User: The target is bacterial dTDP-4-dehydrorhamnose 3,5-epimerase: MRIIQTNIEGLFVFENLPNFSDLRGRLFKPFSYSFFVENEDINTQIKEVWFTFSHQGVIRGMHLQIGEFACEKIVSVIQGGVQDVVLDLRKDSKTFKEVFEVTLNENENAIYIPKGCAHGYKVLRDYTITMYMATDIHSNDNDVGVKWDSFGYDWGIKNPILSTKDESLPSLEEFLKRYKI

The starting binder is a 70-residue minibinder: LSLDGVEAAPINSEEQMEIIMEIAREILRAWRAGEIKEFYPQEVRRGDRRFKALIEVDPPGGEFRIRLLP

Predicted structure:
């Protein structure tokens, strides 16, 4: 396994992940305590795991938690693939408002997202399953976001399938004003 | 059943992660079979150790969440 620092500080891509297979499907192991426990750049205190199930053409995001529930996330693909997108919303960052993108595929790679960055993805294949490992629990009041098409990123799709919640998210401009960033 | 704001123990061992993945595989198997159901808190034993997991399922949203209790 290999950890790659991106141009966005604290944002890493994990490559060459170890995998296990059984009769029911693959066991994906995006997190190895023995590898990460001594790495000061990786928060290993996972408190919640969640999964999403989506079909091609879905966009989820852009999401982050703020305040006392701000957290890091490891995002991986158990089945299928996504175009994963991260938007840096840390006002003092050298890469403030910059975007990082990567294709995440089953059995290949994962992304580690620092606090203060919004995350989303475009689903590339039907029956795609993503896995999130977060360093704090979900909080409805602190779960905020930025509208998918409001920060200059070209997703390469005209009519994505969105949740009602994601469709109603503020634009980047509205978000920055609302949270005084 | 919402887990909003419910305290969670850190998942800080390979054994704990394996337990979560076992639960997740059962949920995913059920969803693939079209069996949409609620999943209640589960207790898992490994030797003389006990783990209790809380599960929140949102089938319309296509999501589920798993936490370990302290």
């Amino acid at each position: 396994m290999r950890i790659i620092q991106t141009n966005i500080e604290g944002l890493f891509v994990f490559e060459n992940l170890p995998n296990f297979s059984d009769l029911r499907g693959r066991l994906f192991k995006p997190f190895s305590y023995s590898f990460f426990v001594e790495n000061e750049d990786i928060n290993t205190q996972i408190k919640e795991v969640w999964f999403t199930f989506s079909h091609q053409g879905v966009i989820r995001g852009m999401h982050l938690q703020i305040g006392e529930f701000a957290c890091e996330k490891i995002v991986s693909v158990i089945q299928g693939g996504v175009q994963d997108v991260v938007l840096d919303l840390r006002k003092d960052s050298k890469t403030f408002k910059e975007v990082f993108e990567v294709t995440l595929n089953e059995n290949e790679n994962a992304i580690y997202i620092p606090k203060g960055c919004a995350h989303g993805y475009k689903v590339l294949r039907d029956y795609t399953i993503t896995m999130y490992m977060a360093t704090d629990i979900h909080s409805n009041d602190n779960d905020v976001g930025v509208k998918w098409d409001s920060f200059g990123y070209d997703w390469g799709i005209k009519n994505p399938i969105l949740s009602t919640k994601d469709e109603s998210l503020p634009s980047l401009e509205e978000f920055l004003k609302r949270y005084k960033i | 059943l919402s887990l909003d704001g419910v305290e969670a123990a850190p998942i800080n061992s390979e054994e704990q992660m394996e337990i979560i993945m076992e639960i997740a595989r059962e949920i995913l198997r059920a969803w693939r079979a079209g069996e949409i159901k609620e999943f209640y808190p589960q207790e898992v034993r490994r030797g003389d150790r006990r783990f209790k997991a809380l599960i929140e399922v949102d089938p319309p949203g296509g999501e589920f969440r798993i936490r370990l209790l302290p």

Where does it sit?

Expert: The binder's third strand pairs with the target strand spanning V49 to F53, while its first helix covers hydrophobic target residues including F51 and M131. All structures and outcomes here are computer predictions, untested by experiment.

User: One variant combines A9→E, E14→D and L28→V. Loop residue A9 grazes target I46 and K47; in the helix, E14 hydrogen-bonds to target Y33's backbone and L28 touches target I129. Is the effect on affinity positive, negative or null?

Expert: Negative, as predicted. D14 adds a salt bridge to target K29 and V28 shifts to target F53, but binder M17 leaves target V49. The new polar contacts may not repay the altered packing.

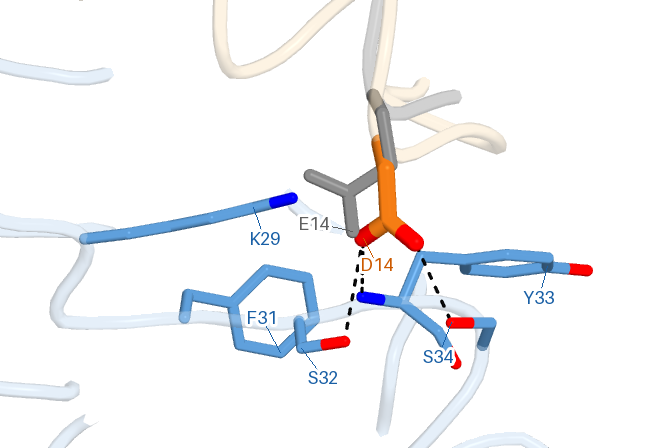
E14→D near target K29, S32, Y33 and S34, with the old side chain gray, the new one orange and target residues blue. Here and below, any dashes link polar atoms that lie close in one sampled model; the text goes by what most predictions agree on, which may be fewer bonds.

User: Helix residues I20 and R32 contact target V49 and Q79, respectively. Do I20→F and R32→N make the binder stick better?

Expert: No, predicted binding is far worse. F20 still meets target V49, but N32 has no lasting contact. Asparagine is probably too short to hydrogen-bond to target Q79, though the ring's bulk could also hurt.

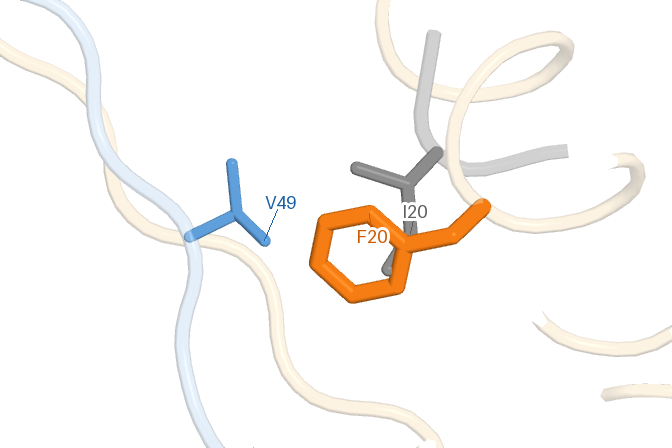
I20→F beside target V49.

User: I11 makes backbone bonds to target Y33 and I46, and R67 salt-bridges target E48. Does a variant with I11→D and R67→W bind better or worse?

Expert: Much worse, by prediction, with no reliable placement. Putting a charge beside hydrophobic target I46 and removing the salt bridge are both plausible causes.

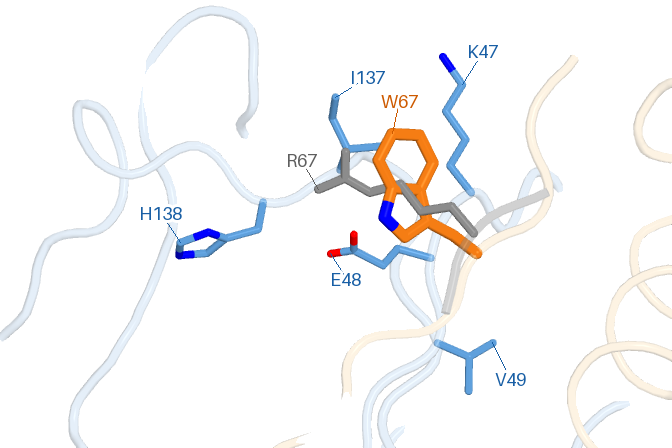
R67→W near target K47, E48 and I137, with the variant laid onto the earlier design's pose.

User: Any binding penalty from E7→Y with M17→Q? Loop residue E7 has no lasting contact; helix residue M17 rests against target V49 and M133.

Expert: Yes, a large predicted penalty, and the binding arrangement becomes uncertain. Polar glutamine likely suits that oily patch poorly, although it isn't tested alone.

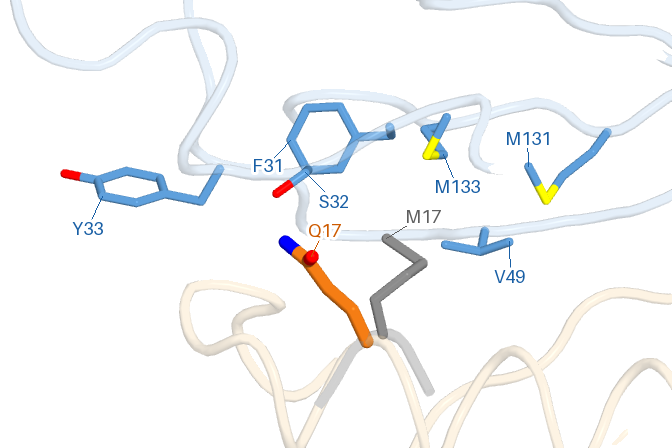
M17→Q near target V49, M131 and M133.

User: S13, just before the helix, brushes target Y33. Does S13→G outperform the working design?

Expert: No, it is predicted to underperform. G13 still brushes Y33, while binder G61 loses its backbone bond to target R60. Local contacts don't explain this; glycine may loosen the helix's start.

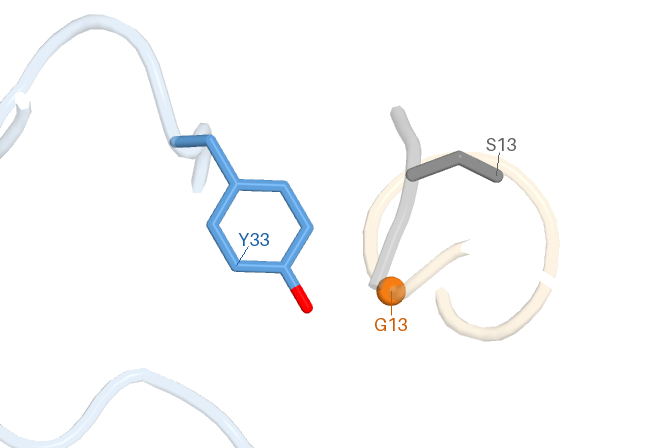
S13→G beside target Y33.

User: Helix residue R25 leans on target L27, and I66 pairs its backbone with target V49. What is the effect of R25→H with I66→A?

Expert: Strongly negative in the prediction. H25 moves to target R26, and A66 keeps the backbone bond. Alanine may support the strand less well, but the swaps can't be separated.

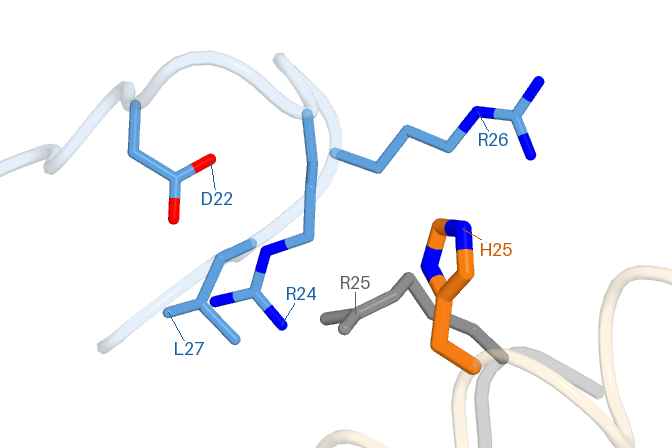
R25→H near target R24, R26 and L27.

User: Do S13→V and E14→F, replacing a light touch and a hydrogen bond to target Y33, improve binding?

Expert: No, modelled binding falls sharply. The binder sits differently, with V13 against target I46 and V49, and F14 without stable contact. Losing a polar anchor may let it slip.

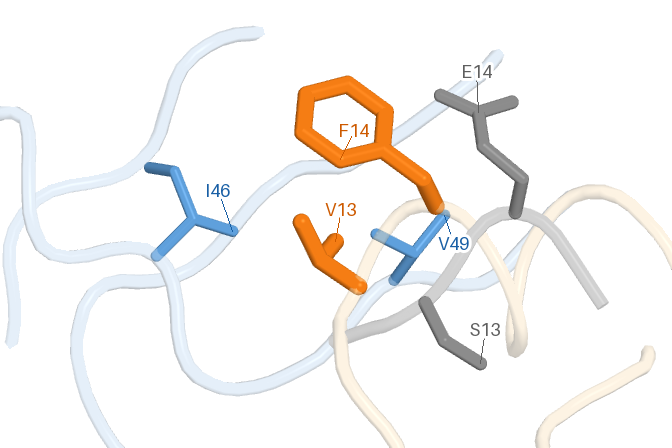
E14→F and S13→V with target I46 and V49, the old binder laid onto the new pose.

User: G62, in the third strand, pairs its backbone with target F53. Is G62→L better or worse?

Expert: Better; predicted binding improves, so this becomes the working design. The backbone bond remains, and binder M17, I20 and M21 gain contacts with target M131, F51 and L27, respectively. Leucine favors strands more than glycine does, which may help seat the binder.

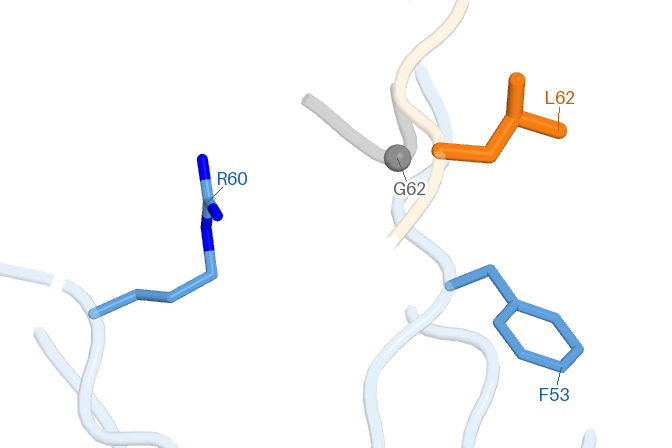
G62→L near target F53 and R60.

User: Any penalty from S13→D, I20→Q and R65→Q? S13 now grazes target F31, I20 covers target V49 and F51, and R65 salt-bridges target E48 beside W50.

Expert: Yes, a heavy predicted one, with no trustworthy pose. Giving up both hydrophobic cover and a charge pair could account for it.

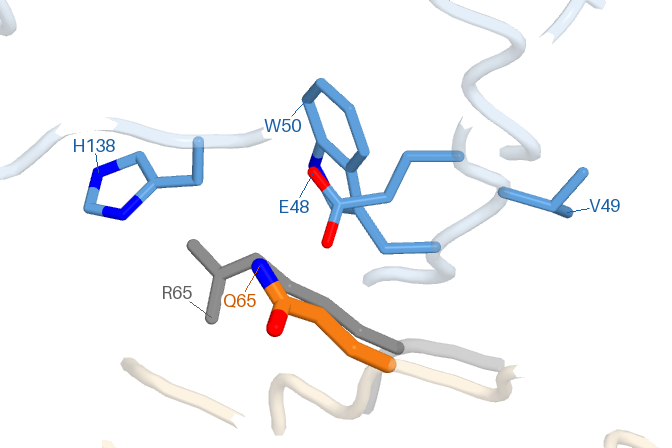
R65→Q near target E48, W50 and H138.

User: Loop residue N12 skims target F31 and F35, while first-strand P41 has no stable target contact. Does N12→D with P41→M outperform the working design?

Expert: Yes, it is predicted to, and both swaps carry forward. D12 lies against target Y33 and bonds to it through the binder's backbone; M41 stays off the interface. Aspartate may steady the loop, or replacing proline may help the strand.

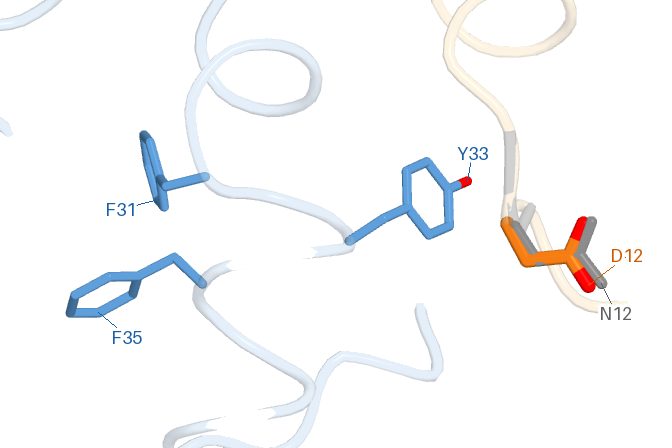
N12→D near target F31, Y33 and F35.

User: In the third strand, E63 contacts target W50 and T52, and R67 pairs with target E48. What effect do E63→R and R67→M have?

Expert: A negative predicted effect. R63 keeps the same neighbors, but M67 only grazes target K47 and I137. The lost salt bridge is the likelier cause.

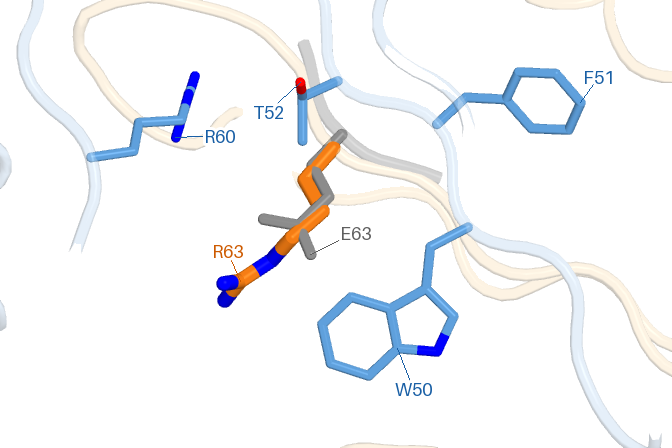
E63→R near target W50, T52 and R60.

User: R25 now brushes target R24, L28 touches target F53 and I129, and F64 pairs with and rests on target F51. Do R25→A, L28→A and F64→L make it stick better?

Expert: Yes, predicted binding improves, and all three join the working design. The alanines make only slight contact. L64 keeps its hold on target F51 and adds F53, which binder I27 also reaches. Smaller side chains may let helix and strand close around these rings.

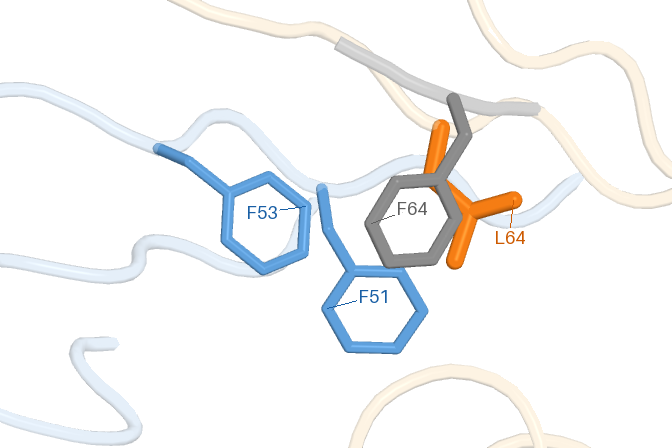
F64→L beside target F51 and F53.

User: Is R49→H with L62→A and L64→Y better or worse? Second-strand R49 has no lasting target contact, L62 now rests on target F53, and L64 on target F51 and F53.

Expert: Worse; predicted binding drops. H49 stays off the interface and A62 still meets F53, but Y64 loses side-chain contact with F51. Tyrosine may fit less snugly, though it isn't isolated.

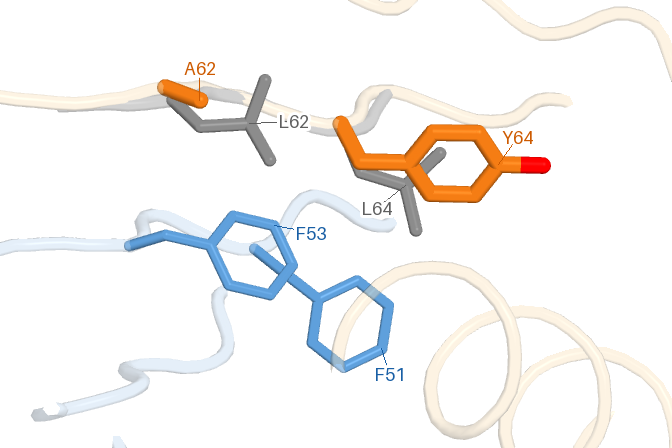
L64→Y and L62→A beside target F51 and F53.

User: Any penalty from P59→A and I66→V? P59 skims the target loop at L162 to T164, and I66 pairs with target V49.

Expert: None predicted, and no bonus either, so the working design stays. A59 remains peripheral and V66 keeps the backbone bond. Valine, branched like isoleucine, probably supports the strand similarly.

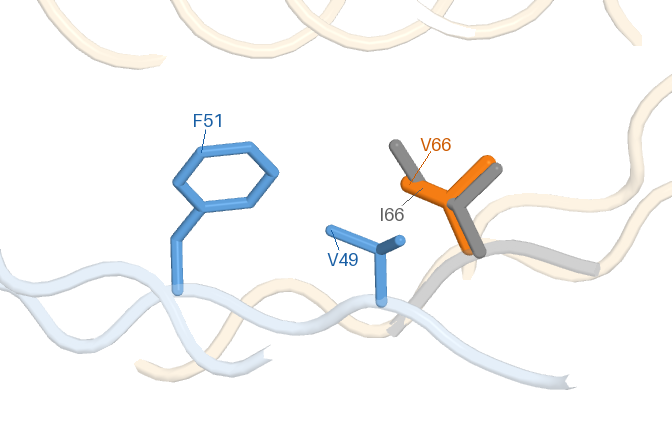
I66→V near target V49 and F51.

User: Loop residue P60 nestles against target V58 and I161 to S163, while L64 and I66 pair with target F51 and V49. Does P60→G with L64→I and I66→R outperform the working design?

Expert: No, it is predicted to fall far short. G60 makes only glancing contacts, I64 loses side-chain contact with target F51, and R66 loses the backbone bond. Loop packing and strand pairing probably both suffer.

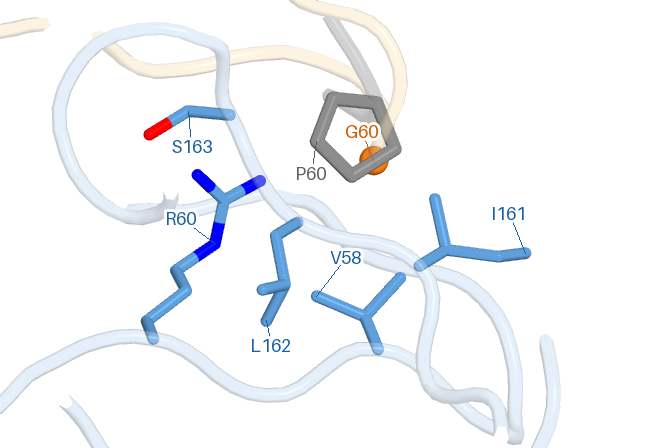
P60→G near target V58, R60, I161, L162 and S163.

User: E63 now lies against target W50 and hydrogen-bonds to it. Is E63→K positive, negative or null?

Expert: About null by prediction, so it isn't kept. K63 loses that bond but touches target W50 and T52, suggesting that a long side chain of either charge can serve.

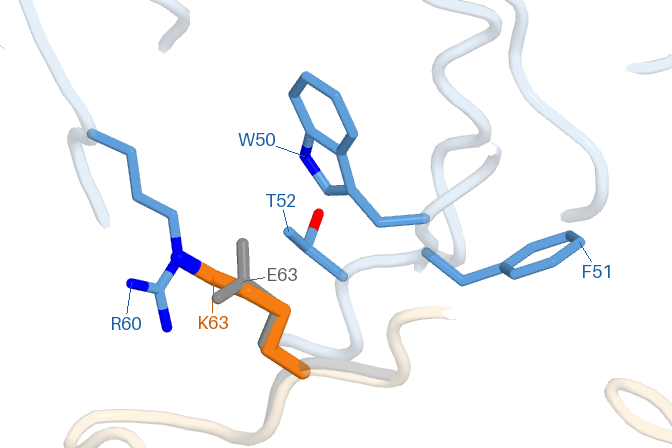
E63→K near target W50, T52 and R60.

User: Which design comes out best, and what does this target want?

Expert: The best carries N12→D, R25→A, L28→A, P41→M, G62→L and F64→L. Its interface is confidently modelled, and it is predicted to bind far better than the start.

Its sequence is: LSLDGVEAAPIDSEEQMEIIMEIAAEIARAWRAGEIKEFYMQEVRRGDRRFKALIEVDPPGLELRIRLLP

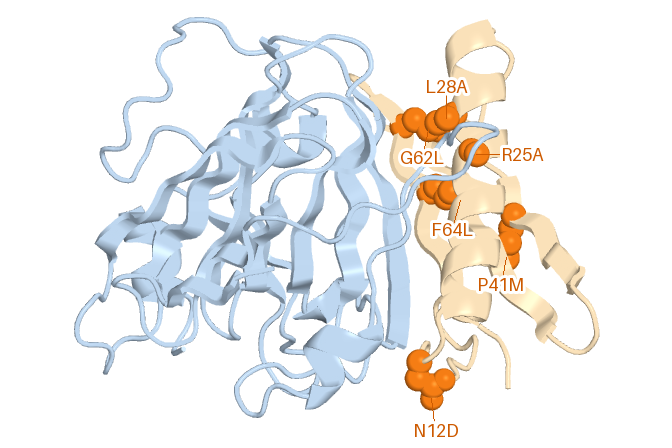
The whole final complex, with the target pale blue, the binder pale orange and side chains that differ from the start as orange spheres.

The predictions favor unbroken pairing between binder positions 62, 64 and 66 and target F53, F51 and V49, with leucines at 62 and 64 and isoleucine or valine at 66. Alongside, they favor hydrophobic binder residues I11, M17, I20 and M21 over target I46, V49, F51, M131 and M133, with binder I27 and W31 against target F53.

At the rim, they favor keeping binder R65 and R67 for target E48, E14 for target S32, R32 for target Q79, and P60 against the target's I161 loop. Binder 63 tolerates either glutamate or lysine, and 25 and 28 can be small.

They disfavor glycine at binder 13, polar replacements at 11, 17 or 20, and losing the arginines facing target E48. Most of these preferences come from combined swaps, so individual contributions remain inferences.